Designing a minibinder against a RelE/ParE family toxin

The target is a type II toxin-antitoxin system RelE/ParE family toxin from Thermoleophilia.

Target sequence: MANDEPRAAMVAGPDGREVVLLARIRKDKIARDHPELVDRLDAVIETVAKPDHFEPDALPARTRFYRRNVGPSRWLMVVVSYEQQPTRIITALANRKDPKRWKP

Starting binder: SEELLDMVEDVQFQLEEAKQILLYKGNYALANVARRLLPIAFNIKMGLASAAENYREFMKVYKGAKKDPKLKKIALKALKAIKASQ

Every structure and every effect on binding described here is computed, not measured.

Round 1 begins with the starting binder as the template. What does L to H at position 38 do, where the leucine on the binder's second helix rests against target D33?

Result: The variant is a far poorer predicted binder, with no reliable placement on the target. A polar ring may fit badly where leucine sat.

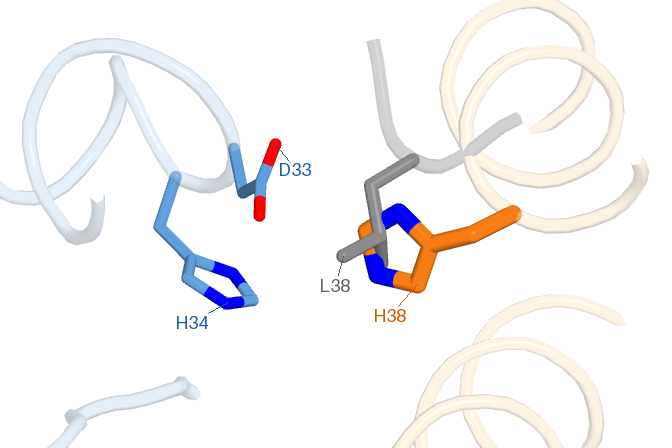
L to H at position 38 beside target D33 and H34, with the old side chain gray, the new one orange and target residues blue. Only one of the repeated predictions is pictured each time, with dashes for its possible hydrogen bonds; the text counts only contacts that most of the models share.

Round 2 pairs E to Q at position 17 with R to Y at position 35. Binder E17, on the first helix, forms a salt bridge with target R64, while binder R35 lies against target D33 and the like-charged R32. How does the pair fare?

Result: It is predicted to boost binding and becomes the template. Q17 hydrogen-bonds to R64, Y35 still touches R32 and D33, and binder Q12 gains a hydrogen bond to target E36. Neither change can be credited alone.

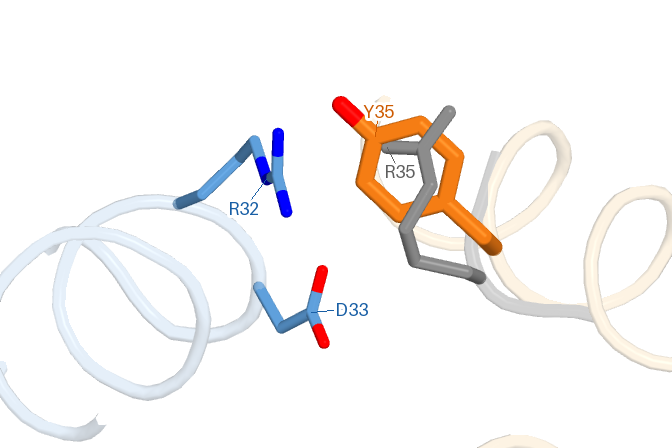
R to Y at position 35, with target R32 and D33.

Round 3 asks about F to I at position 42. What happens when this second-helix ring, which covers target P35 and E36, becomes a branched chain?

Result: Predicted binding diminishes sharply. I42 touches D33 and P35 instead, and binder Q12 and Y24 lose their hydrogen bonds to the target. The smaller side chain probably lets the binder shift.

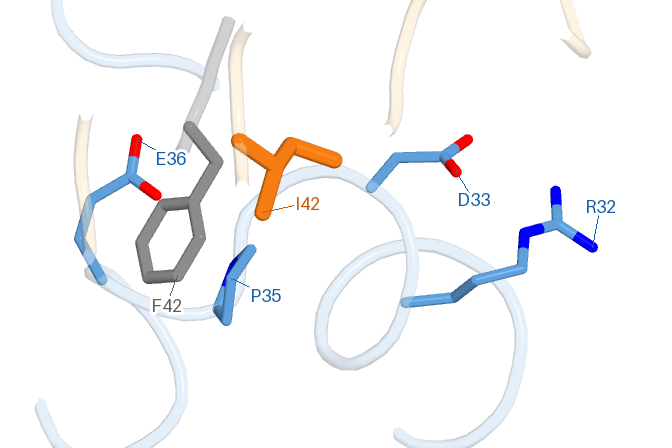
F to I at position 42, with target D33, P35 and E36.

Round 4 makes the change Q to E at position 12. How does an acid fare where the glutamine hydrogen-bonds to target E36?

Result: This is a much poorer predicted binder, and no dependable complex emerges. Repulsion between E12 and E36 is the likely cause.

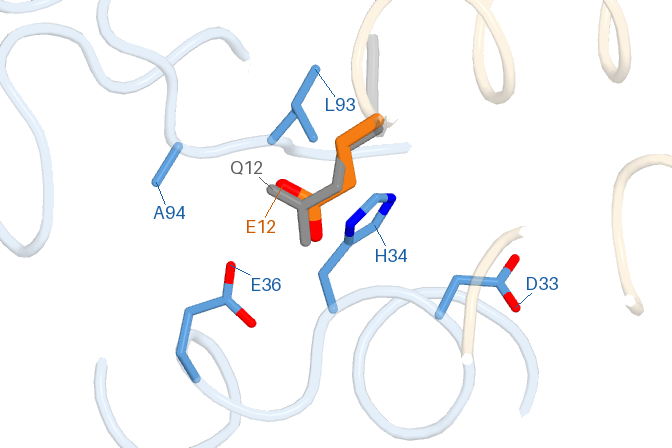
Q to E at position 12, near target H34 and E36.

Round 5 tries E to L at position 16. This first-helix glutamate hydrogen-bonds to target H34 and T91 and touches L93, but sits near the like-charged D33. Is a nonpolar residue preferable?

Result: The change is predicted to diminish binding greatly, leaving the binder's position uncertain. Leucine cannot form those hydrogen bonds, which seem to outweigh any repulsion.

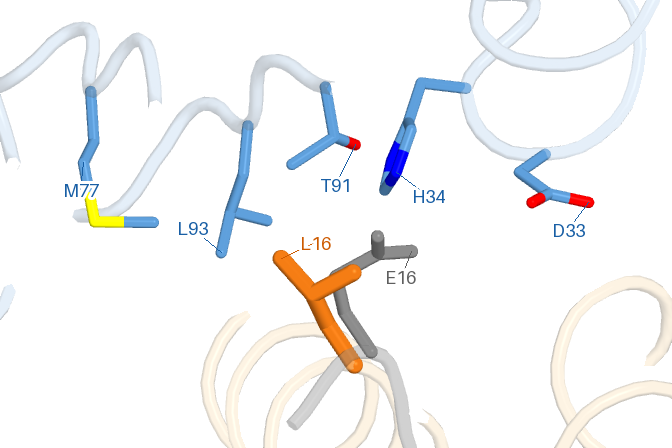
E to L at position 16, with target D33, H34, T91 and L93.

In round 6, what comes of F to L at position 13, where the binder's ring lies on the target strand residues M77 and L93?

Result: The variant is a poorer predicted binder. L13 keeps L93 but no longer reaches M77, so it probably covers too little of this hydrophobic patch.

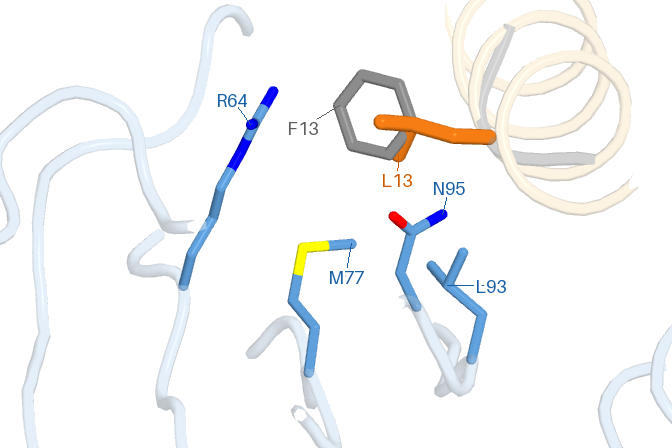
F to L at position 13, with target M77 and L93.

Round 7 combines E to S at position 16 with Y to I at position 24. Binder E16 bonds to target H34 and T91, while Y24 rests on the target's L59–P60 loop and hydrogen-bonds to E83. What do smaller side chains do?

Result: Predicted binding drops steeply, with no convincing arrangement of the chains. Serine may be too short and isoleucine lacks a hydroxyl, but their effects cannot be separated.

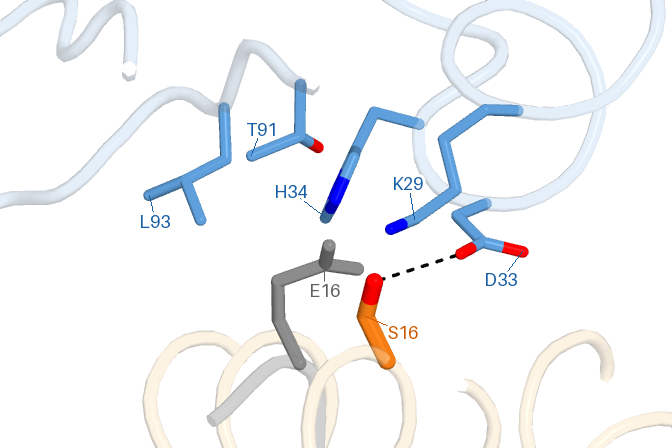
E to S at position 16, with target H34, T91 and L93.

Round 8 brings L to I at position 5 and L to I at position 38. These leucines touch target R96 and D33, respectively. Does moving the side-chain branch matter?

Result: The pair makes a far poorer predicted binder that cannot be placed reliably. Branching beside the backbone may disturb helix packing at either site.

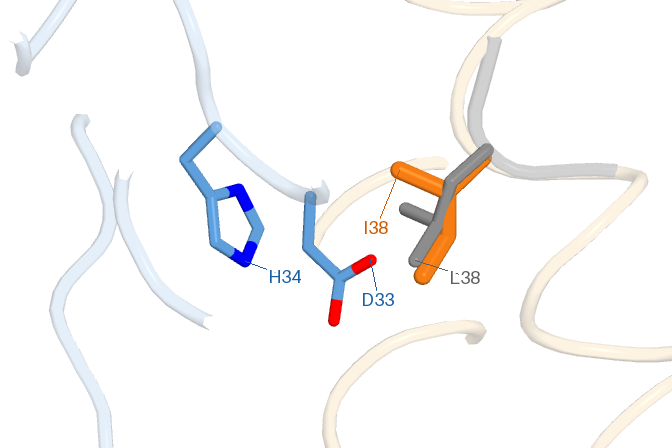
L to I at position 38 near target D33 and H34, with the variant laid onto the earlier design's pose.

Round 9 tests E to Y at position 16. Can a ring with a hydroxyl take over the glutamate's bonds to target H34 and T91?

Result: A large loss of binding is predicted, again without a trustworthy complex. As with leucine, the carboxylate is probably missed, and the ring may also crowd the site.

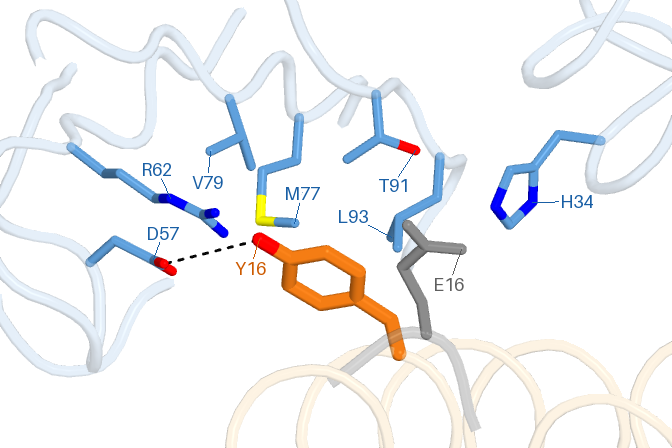
E to Y at position 16, with target H34, M77, T91 and L93.

Round 10 joins L to K at position 23 with F to L at position 42. Binder L23 only grazes target K29, while F42 covers P35 and E36. What is their combined effect?

Result: They are predicted to diminish binding. K23 finds no lasting partner, L42 keeps only P35, and binder E16 loses its bond to T91, although binder D10 gains a salt bridge to target K97. Losing the ring may matter, as in round 3, but K23 could contribute.

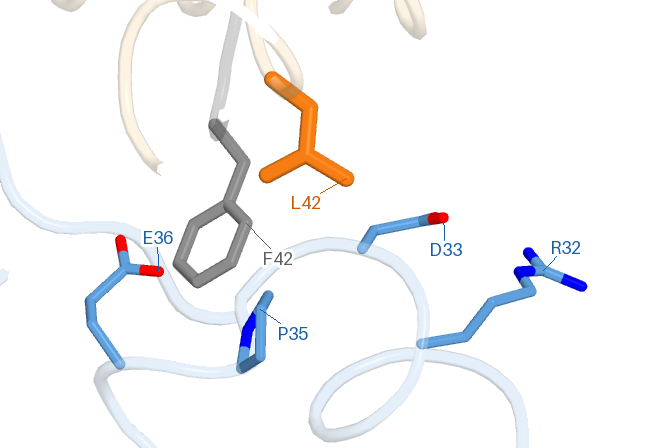
F to L at position 42, with target P35 and E36.

Round 11 introduces D to N at position 6 and Y to R at position 24. Binder D6 pairs with target R96, and Y24 meets L59, P60 and E83. How does a more positive binder do?

Result: It is a much poorer predicted binder. It sits differently on the target, with neither new residue holding a contact. Altering both ends of the first helix may have unmoored it.

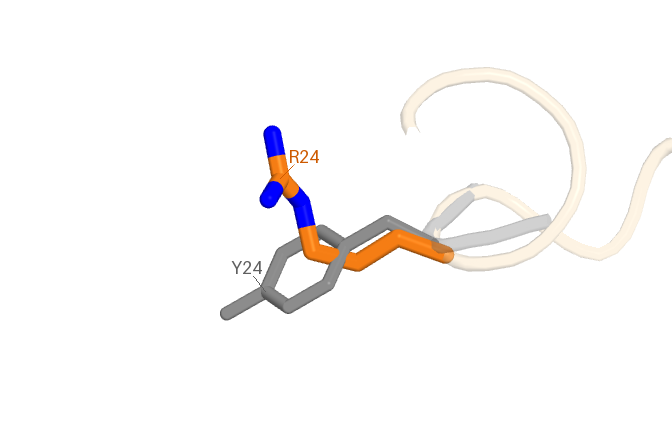
Y to R at position 24, with the old binder laid onto the new pose and no target residue close enough to draw.

Round 12 makes the changes E to D at position 2 and Y to W at position 24. Binder E2 forms a salt bridge with target R96, and Y24 touches L59 and P60 while bonding to E83. What do a shorter acid and a larger ring bring?

Result: Predicted binding diminishes. D2 hardly reaches R96, and W24 stays on the loop but loses the E83 bond. Either loss could be responsible.

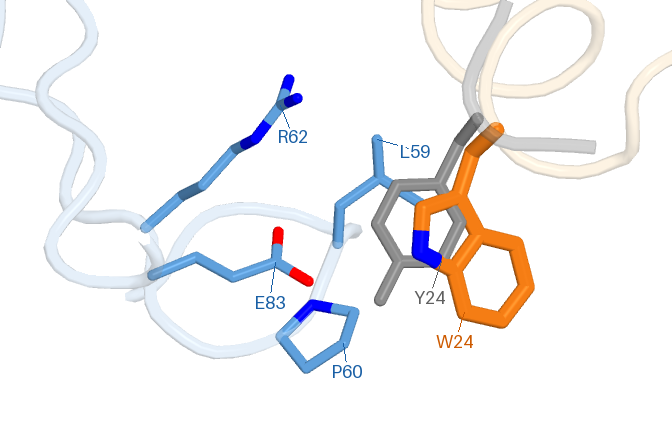
Y to W at position 24, with target L59, P60 and E83.

Round 13 couples F to D at position 13 with E to Q at position 16. What happens when both the ring on target M77 and L93 and the acid bonded to H34 and T91 are replaced?

Result: The design is a far poorer predicted binder with no credible placement. A charge on the hydrophobic patch is probably costly, though Q16 may share the blame.

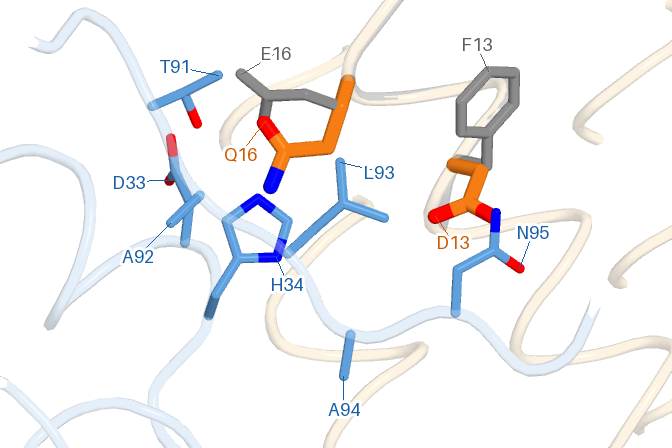
E to Q at position 16 and F to D at position 13 near target H34, T91 and L93, with the variant laid onto the earlier design's pose.

Round 14 tries L to K at position 38. The leucine touches target D33, so does an opposite charge help?

Result: The change is predicted to diminish binding heavily. K38 does form a salt bridge with D33, but binder Q12 and Y24 lose their hydrogen bonds. As with histidine, leucine's fit may matter more than a polar partner for D33.

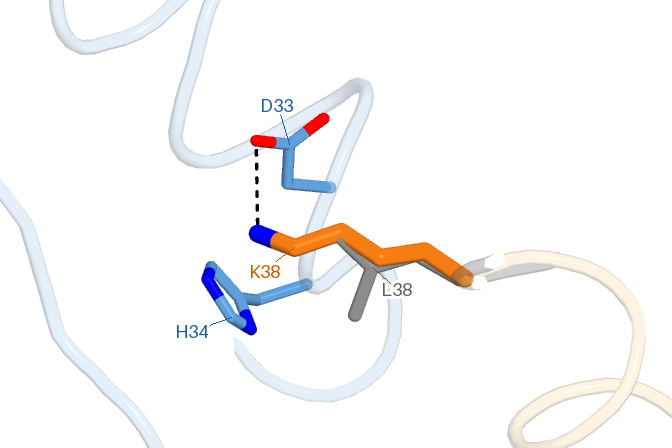
L to K at position 38, with target D33 and H34.

Round 15 turns to E to Q at position 9. The glutamate hydrogen-bonds to target S73 and the R96 backbone, and lies against N95 and R96. Can an amide do the same?

Result: This variant is a much poorer predicted binder, and its position is unresolved. The site seems to need a charged hydrogen-bond acceptor.

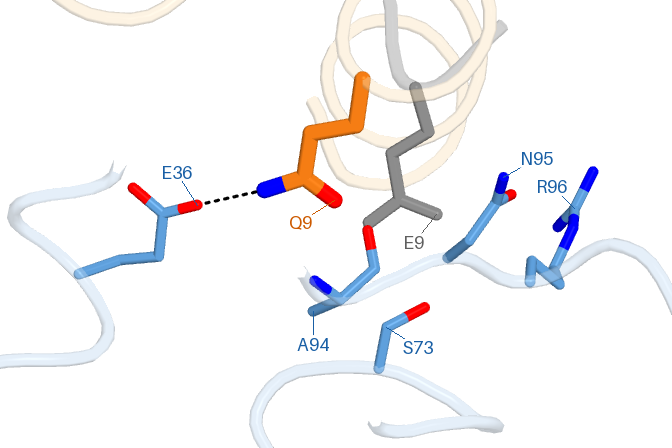
E to Q at position 9, with target S73, N95 and R96.

In round 16, how does F to N at position 42 fare, putting a small polar residue where the ring covers target P35 and E36?

Result: Predicted binding falls greatly, and no reliable complex appears. Like isoleucine and leucine, asparagine presumably cannot replace the ring's broad surface.

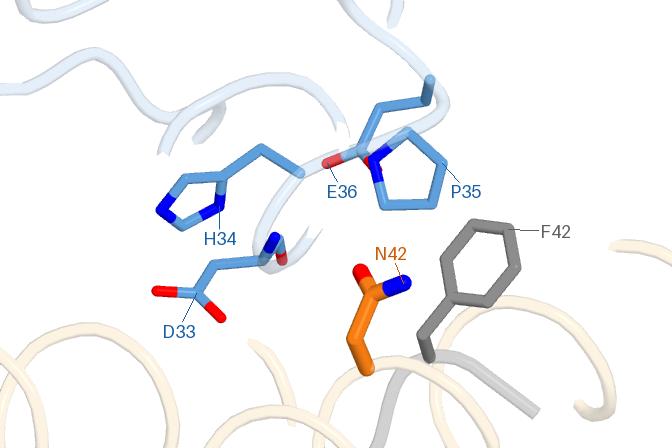
F to N at position 42, with target P35 and E36.

Round 17 makes the change L to I at position 5 by itself. What does it do to a residue that leans on target R96?

Result: Predicted binding is essentially unchanged, and the template stays. I5 still touches R96, which suggests that position 38 caused the loss in round 8.

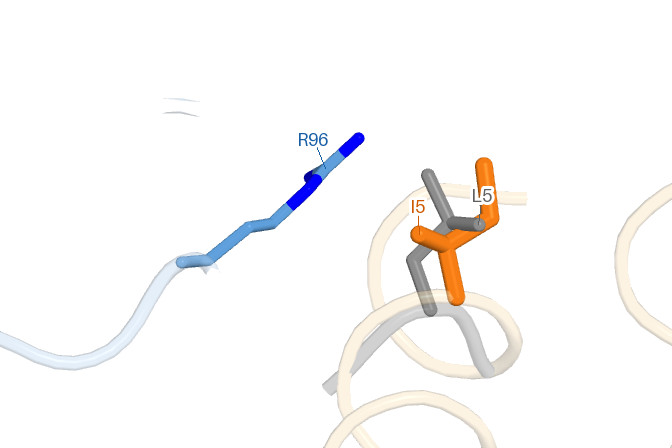
L to I at position 5, with target R96.

Round 18 tests K to H at position 45. What follows from replacing this second-helix lysine, which forms a salt bridge with target E36?

Result: The variant is a better predicted binder and becomes the template. H45 has no persistent target contact and binder Q12 loses its bond to E36, while binder E9 gains a backbone hydrogen bond with target N95 and F13 now touches N95 too. The benefit may come from this resettling of the first helix.

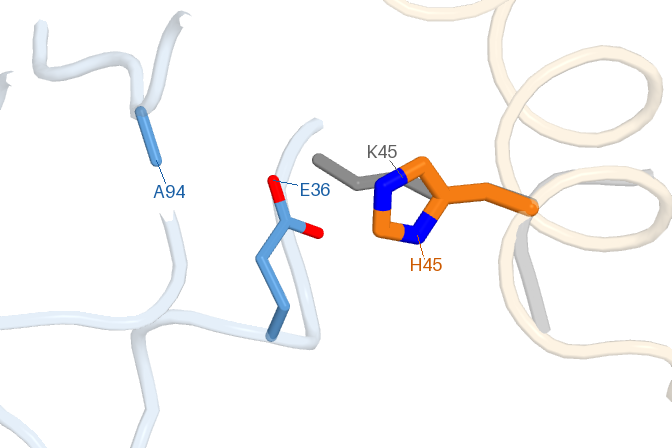
K to H at position 45, with target E36 and A94.

Round 19 applies Y to R at position 35, where the tyrosine lies against target R32 and D33. How does the original arginine do in this template?

Result: It is predicted to boost binding greatly and is carried forward. R35 touches the same residues, again close to the like-charged R32, and binder E16 is no longer close to D33. Arginine may offset the acidity there, but the contacts do not explain so large a gain. The outcome hints that Q17 drove round 2.

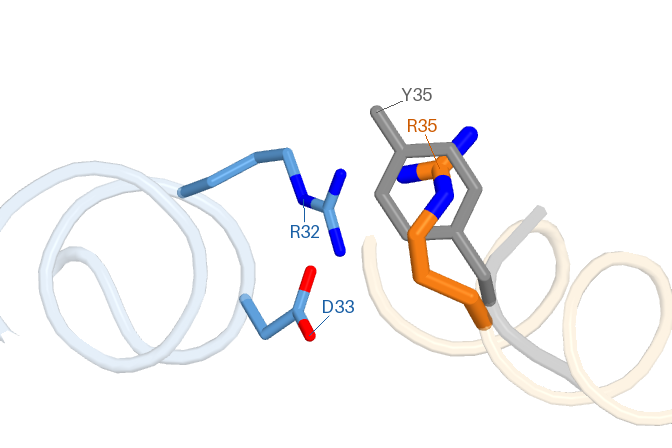
Y to R at position 35, with target R32 and D33.

This last template is the best design and a far better predicted binder than the start. It differs only by E to Q at position 17 and K to H at position 45.

Final binder: SEELLDMVEDVQFQLEQAKQILLYKGNYALANVARRLLPIAFNIHMGLASAAENYREFMKVYKGAKKDPKLKKIALKALKAIKASQ

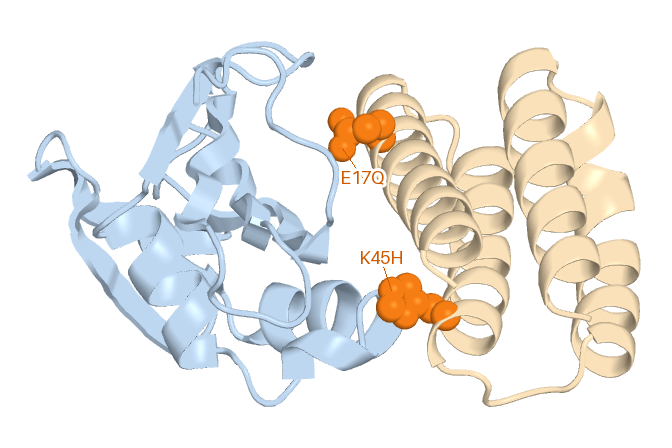
The final complex, with the target pale blue, the binder pale orange and side chains that differ from the start as orange spheres.

The predictions favor a first helix anchored by E9 at target S73, N95 and R96, F13 on the M77 and L93 patch, and E16 bonded to H34 and T91. Acids at binder positions 2 and 6 facing R96, and Y24 meeting L59, P60 and E83, also appear useful, though they were changed only in pairs. Binder Q17 and Q20 hydrogen-bond to target R64 and R62, and binder K19 pairs with D33.

On the second helix, the predictions favor R35 and L38 beside target D33, F42 over P35 and E36, and histidine over lysine at position 45. They argue against shrinking the phenylalanines, removing the carboxylates at 9 or 16, placing an acid at 12, or trading L38 for a polar residue, even one that adds a salt bridge.